A glutamate on one strand of the target sits at the heart of an acidic patch, in a site that also takes in a proline-rich loop. The target is a NirD/YgiW/YdeI family stress tolerance protein from an unclassified Endozoicomonas, possibly a single domain of it, and the binder is a three-helix minibinder of 63 residues. All structures and outcomes here are computed predictions, untested by experiment.

Target sequence: MKGLIFSGLCFLSLPAFSENDLPLPSPPASAEAHDYKKQSIEQVIDSGDDDELVRLSGQIIKKLRCSIYLFRDKTGEIQIQIKNDDIPKKGLLFRSPTIIKGEVTKDPNKPIVVEADKILYVF

Starting binder sequence: SLEEKKAYLYYLNYRYLYLKERSDDSDEAWEEARYVKRVRAEFLRENFGITNEDFMKWYQANQ

That glutamate is Glu115, and the target's Glu103 and Asp117 complete the patch. The binder's second helix faces them, its first reaches the target's Leu22 and Gln81, and its third lies by the target's Asp51 and Pro108. Each design is made from, and compared with, the best design so far.

## Design 1: position 24

Replacing Asp24 with Tyr in the binder's first helix is predicted to strengthen binding. The salt bridge to the target's Arg65 goes and the backbone hydrogen bond to Ser67 stays, while the new ring rests against the target's Ile68 and Gln81. Covering this partly nonpolar surface appears to be worth more than the ion pair. Tyr24 is carried forward.

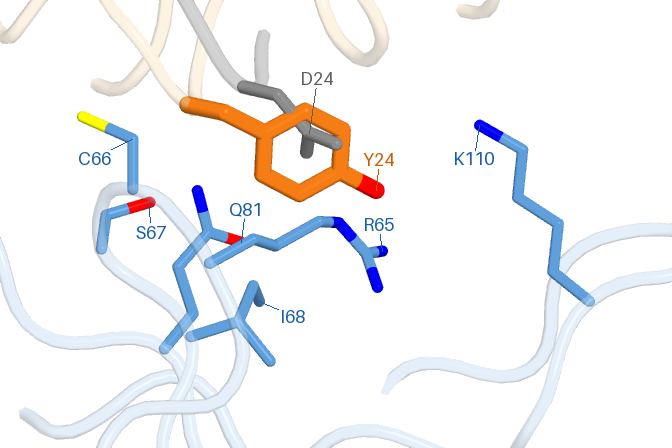
Asp24 to Tyr near the target's Arg65, Ile68 and Gln81, with the old side chain gray, the new one orange and target residues blue. These views use one predicted model apiece and draw its polar contacts as dashes; the text goes by what most predictions agree on, which may be fewer bonds.

## Design 2: positions 22 and 28

With Arg22 to Ser and Glu28 to Ile, predicted affinity is essentially unchanged. Neither binder position holds a lasting contact before or after, which may explain the tolerance. Neither replacement is kept.

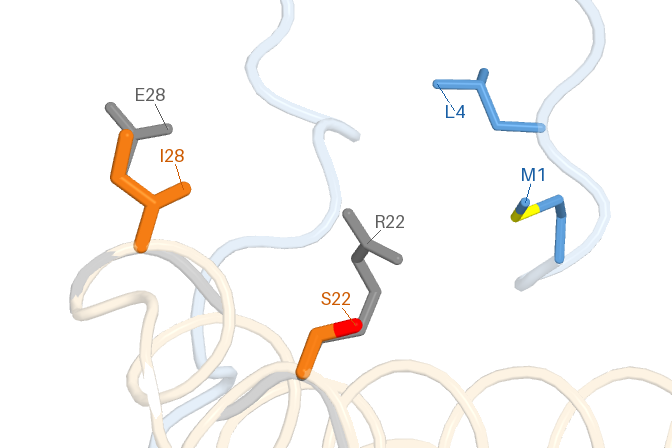
Arg22 to Ser and Glu28 to Ile, with the target's Met1 and Leu4.

## Design 3: positions 23 and 56

Ser23 to Gly with Met56 to Phe underperforms badly in silico, leaving no reliable pose. The binder's Ser23 had hydrogen bonded to the target's Gln81, and Met56 lay against the target's Pro108. Glycine removes the hydroxyl and can loosen a helix, while phenylalanine is more rigid than methionine. Either could be responsible.

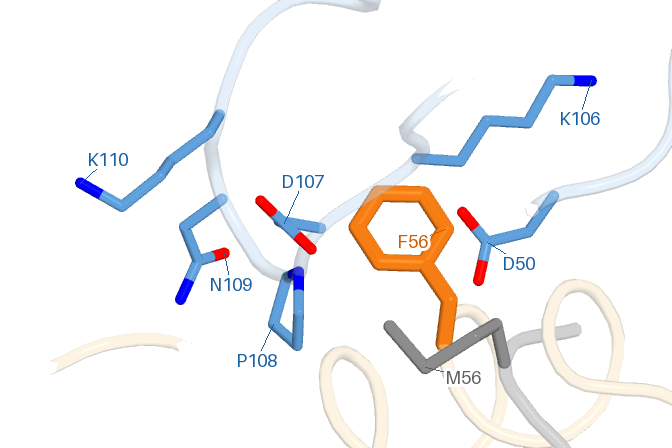
Met56 to Phe beside the target's Asp107, Pro108 and Asn109.

## Design 4: positions 25 and 30

Asp25 goes to Glu and Trp30 to Asn, and predicted affinity rises. Binder position 25 only grazes the target's Cys66 and Asn84 in either form. Trp30 had leaned on the target's Gln81, Lys83 and Glu115, whereas Asn30 hydrogen bonds to Glu115, and the binder's Arg34 loses its salt bridge to that glutamate. A small amide may suit this polar surface better than an indole, although the replacements are not separated. Both are retained.

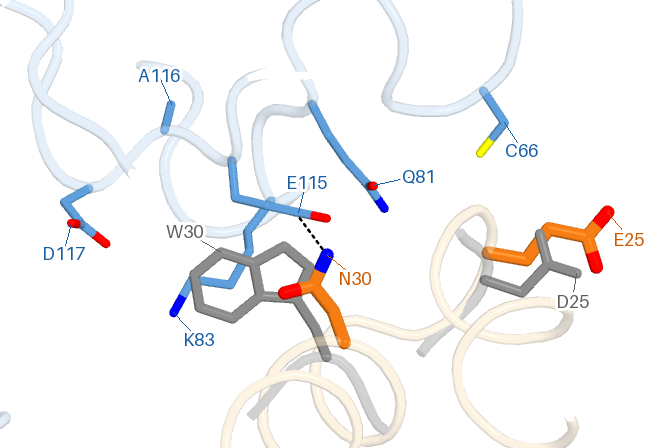
Asp25 to Glu and Trp30 to Asn, with the target's Cys66, Gln81, Lys83 and Glu115.

## Design 5: positions 30 and 53

Together, Asn30 to Thr and Glu53 to Arg are predicted to weaken binding. Thr30 trades the hydrogen bond to the target's Glu115 for contacts with Gln81 and Lys83. Arg53 turns a repulsion from the target's Asp49 into a salt bridge but no longer rests on Asp50. Meanwhile the binder's Lys20, Ser23 and Tyr24 each lose a contact with the target's Gln81, which may outweigh the better charge match.

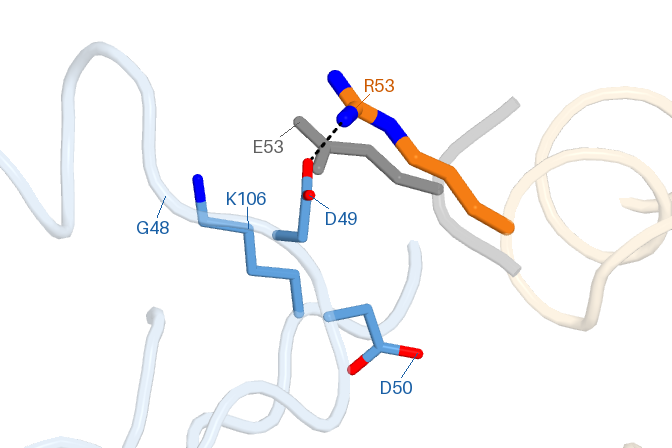
Glu53 to Arg near the target's Asp49 and Asp50.

## Design 6: position 34

Predicted affinity falls steeply when Arg34 is changed to Gln, and the model cannot place the binder with confidence. This second-helix arginine had formed salt bridges with the target's Glu103 and Asp117 while lying across Glu115. Shorter and neutral, glutamine presumably cannot span the acidic patch or offset its charge.

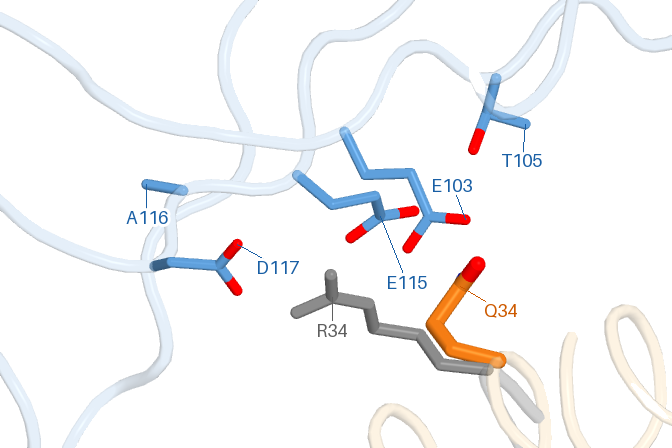
Arg34 to Gln, laid onto the earlier pose, facing the target's Glu103, Glu115 and Asp117.

## Design 7: positions 53 and 60

Glu53 to Lys and Gln60 to Asn are predicted to weaken binding greatly, with no dependable pose emerging. In the third helix, Glu53 had touched the target's Asp50, and Gln60 had met Pro108 and hydrogen bonded to Asn109. Asparagine may fall short of that loop. Lysine would seem to suit the nearby target aspartates, but its own effect is unresolved.

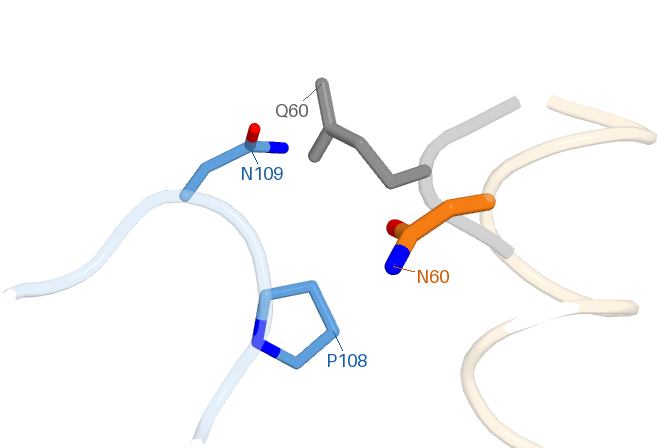
Gln60 to Asn beside the target's Pro108 and Asn109.

## Design 8: position 62

The design carrying Asn62 to Ile underperforms in silico. Neither residue, near the binder's C terminus, keeps contact with the target. The binder's distant Tyr35 loses touch with the target's Leu24, but the contacts offer no direct explanation.

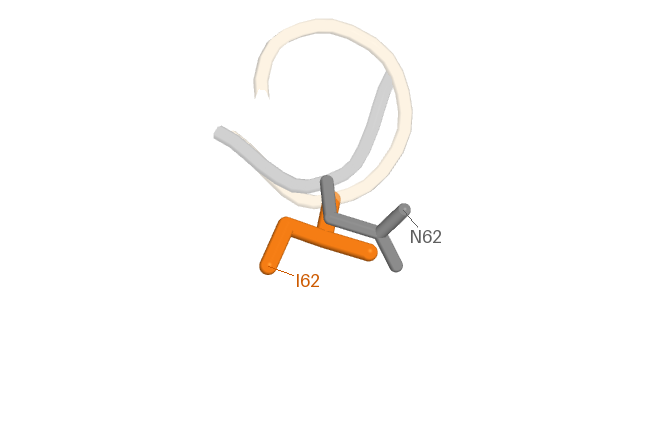
Asn62 to Ile, with no target residue close enough to be drawn.

## Design 9: positions 31 and 34

Glu31 to Lys, paired with Arg34 to Lys, brings a large fall in predicted affinity. Reversing the charge at binder position 31 removes its salt bridge with the target's Lys83. Lys34 pairs with the target's Glu115 and Asp117 but lets go of Glu103. Its compact amine may bridge the patch less well than a broad guanidinium group, though the lost lysine pairing could matter as much.

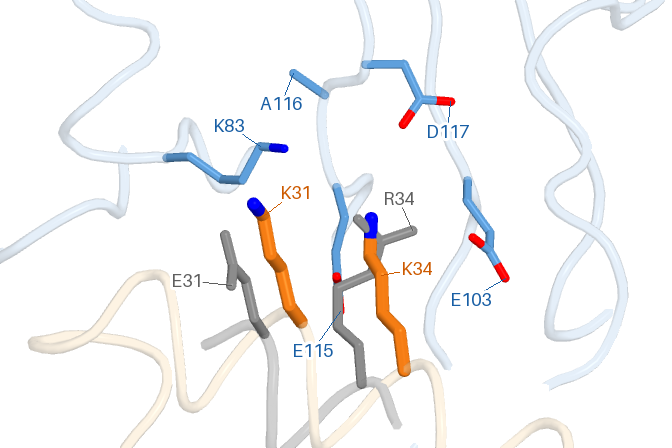
Glu31 to Lys and Arg34 to Lys, with the target's Lys83, Glu103, Glu115 and Asp117.

## Design 10: positions 25 and 38

Changing Glu25 to Met and Arg38 to Ala sharply lowers predicted affinity and leaves the pose uncertain. The binder's Glu25 was peripheral, whereas Arg38 formed a salt bridge with the target's Glu103. Losing that charge is the likelier cause, although it is not isolated.

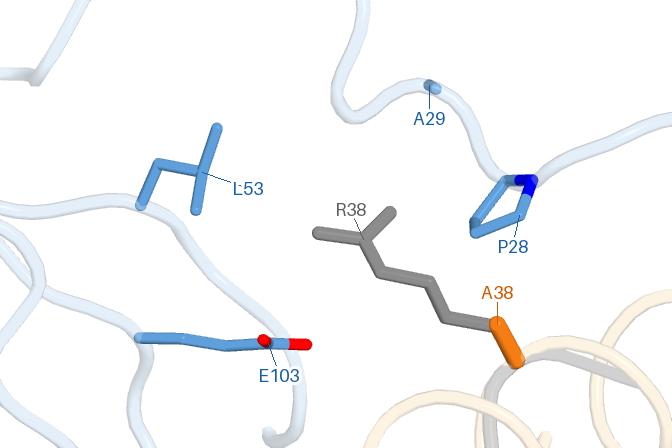
Arg38 to Ala, laid onto the earlier pose, near the target's Pro28 and Glu103.

## Design 11: positions 30 and 39

Asn30 to Ser with Val39 to Thr is predicted to weaken binding. Ser30 only brushes the target's Glu115, apparently too short for the earlier hydrogen bond. Thr39 loses valine's contact with the target's Pro25, plausibly because a hydroxyl is a poor partner for a nonpolar ring.

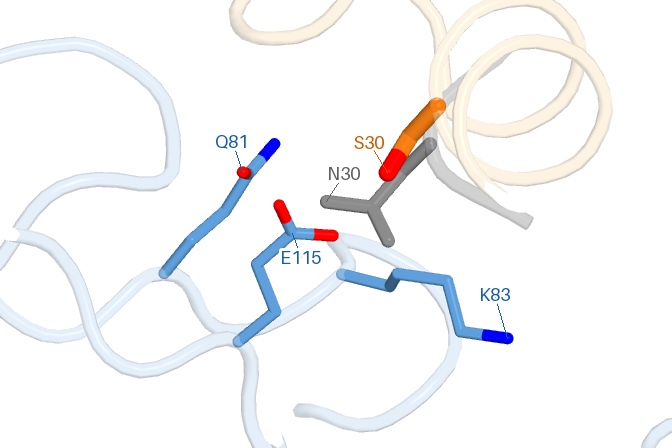
Asn30 to Ser near the target's Gln81, Lys83 and Glu115.

## Design 12: position 63

Gln63 to Glu, at the binder's C terminus, underperforms by a wide margin in silico. Neither side chain engages the target steadily, yet the pose shifts and the binder's Ser23 loses a hydrogen bond to the target's Gln81. Added negative charge may be unwelcome near an acidic site, but local contacts do not explain the result.

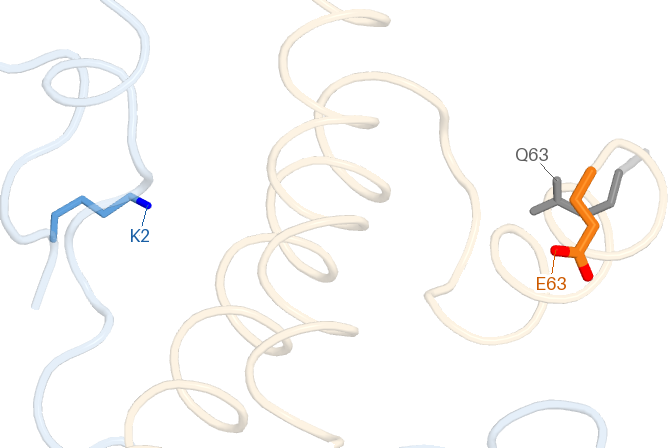
Gln63 to Glu, with the target's Lys2.

## Design 13: positions 15 and 35

Arg15 to Lys and Tyr35 to Trp are together predicted to strengthen binding. Unlike the arginine, Lys15 reaches the target's Leu24, which the binder's Val39 now also touches. Tyr35 had rested on that leucine, whereas Trp35 stretches along the target's Pro25, Ser26, Pro27 and Pro28 and hydrogen bonds to the Pro25 backbone. Proline rings stack well against an indole, so fuller coverage of the loop is a plausible reason, though the credit cannot be divided. Both replacements go forward.

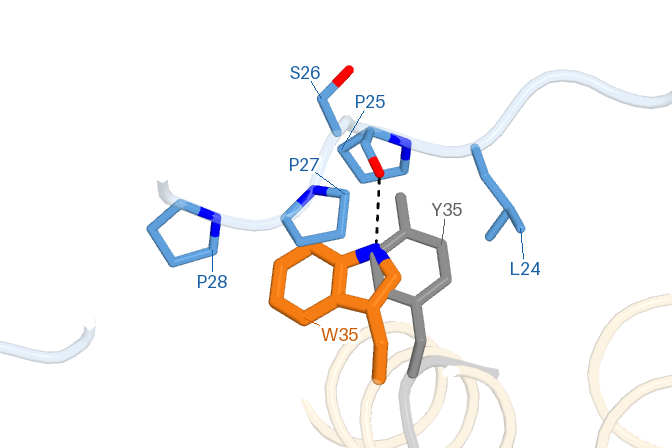
Tyr35 to Trp alongside the target's loop from Leu24 to Pro28.

## Design 14: positions 41 and 59

Predicted affinity falls with Ala41 to Val and Tyr59 to Trp. Binder position 59 stays clear of the target, but Val41 presses against the target's Asp51, which alanine only grazed. That aspartate loses its salt bridge with the binder's Lys37 and its hydrogen bond with Asn52, suggesting that valine disturbs its polar partners.

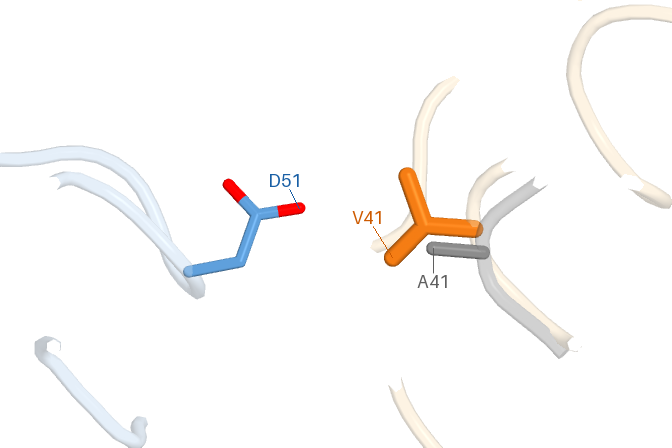
Ala41 to Val beside the target's Asp51.

## Design 15: positions 52 and 53

Replacing both Asn52 and Glu53 with Phe is predicted to weaken binding severely, and no trustworthy pose remains. These binder residues had hydrogen bonded to the target's Asp51 and touched Asp50, respectively. Phenyl rings offer carboxylates no conventional hydrogen bond and may shield them from water.

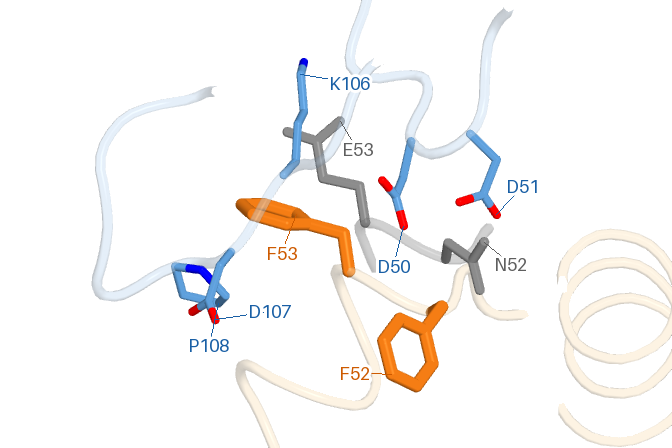
Asn52 to Phe and Glu53 to Phe, near the target's Asp50 and Asp51.

## Design 16: positions 40 and 41

Arg40 to Lys with Ala41 to Val underperforms in silico. Binder position 40 makes no lasting contact, and Val41 here only skims the target's Asp51. The binder's Asn52 again loses its hydrogen bond to Asp51, turning to Asp50. The recurrence points to valine, although it is never tested alone.

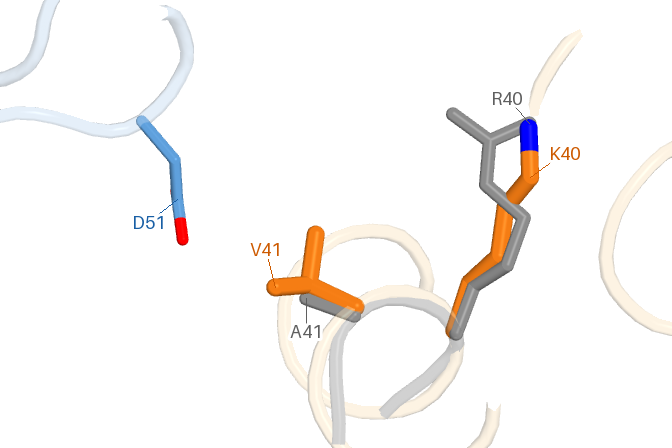
Arg40 to Lys and Ala41 to Val, with the target's Asp51.

## Design 17: position 12

Leu12 to Arg causes a steep fall in predicted affinity, with no convincing pose. This first-helix leucine has only marginal contact with the target's Leu24, too little to explain the loss. A long, charged side chain may disrupt the nonpolar surroundings or the binder's own fold.

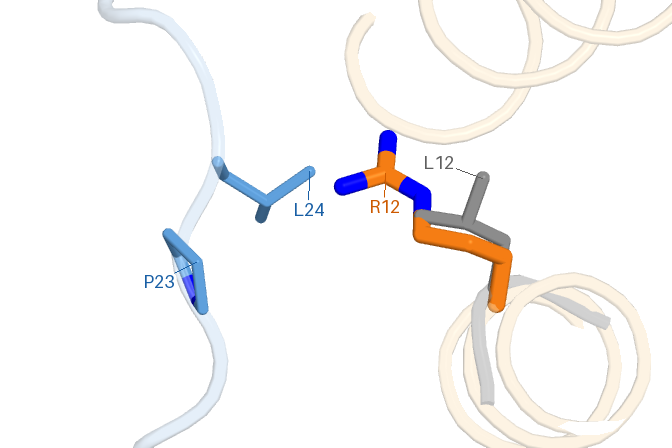
Leu12 to Arg, laid onto the earlier pose, near the target's Pro23 and Leu24.

## Design 18: positions 8 and 16

Tyr8 to His with Tyr16 to Val greatly underperforms in silico, and the binder's placement becomes doubtful. Tyr8 had covered the target's Leu22 and Pro23 and hydrogen bonded to the Pro23 backbone, while Tyr16 touched and hydrogen bonded to the target's Asp107. Histidine has less reach and valine lacks both ring and hydroxyl, so either could contribute.

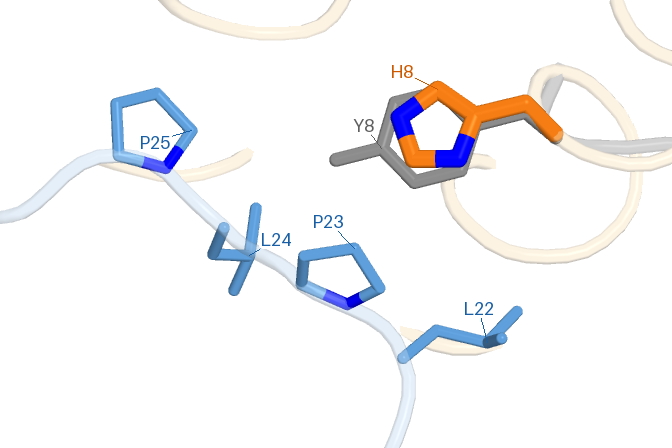
Tyr8 to His, laid onto the earlier pose, beside the target's Leu22 and Pro23.

## What the target asks of a binder

The best overall is design 13, which carries Arg15 to Lys, Asp24 to Tyr, Asp25 to Glu, Trp30 to Asn and Tyr35 to Trp. It far outperforms the starting binder in silico, with a confidently modelled interface.

Final binder sequence: SLEEKKAYLYYLNYKYLYLKERSYESDEANEEARWVKRVRAEFLRENFGITNEDFMKWYQANQ

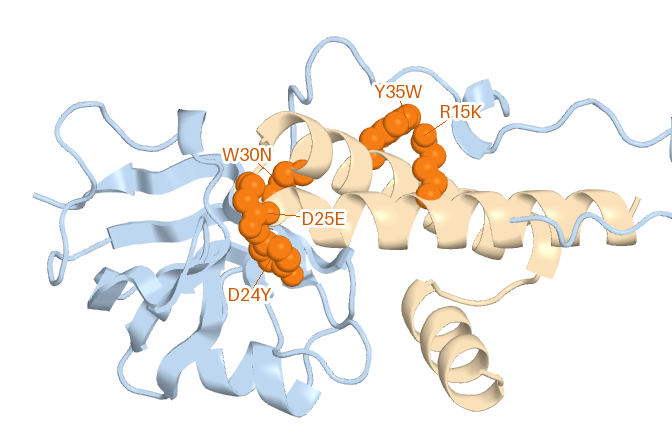
The final complex, with the target pale blue, the binder pale orange and side chains that differ from the start as orange spheres.

The predictions favor charges matched to the target: binder Arg34 and Arg38 at the acidic patch, Lys37 at Asp50 and Asp51, and Glu31 opposite Lys83. They favor aromatic rings on less polar surfaces, with binder Tyr24 against the target's Ile68 and Gln81, and Trp35 along the proline-rich loop, supported by Tyr8, Lys15 and Val39. Among polar binder residues they favor Ser23 by the target's Gln81, Asn52 by Asp51, and asparagine at position 30, although its hydrogen bond is no longer evident in the final model. Arg34 and Tyr24 have the clearest support, since each is tested alone.

The predictions argue against neutralizing binder position 34, placing nonpolar bulk beside the target's Asp50 and Asp51, and putting arginine at binder position 12. They also disfavor isoleucine at binder position 62 and glutamate at 63, even though neither holds a contact with the target.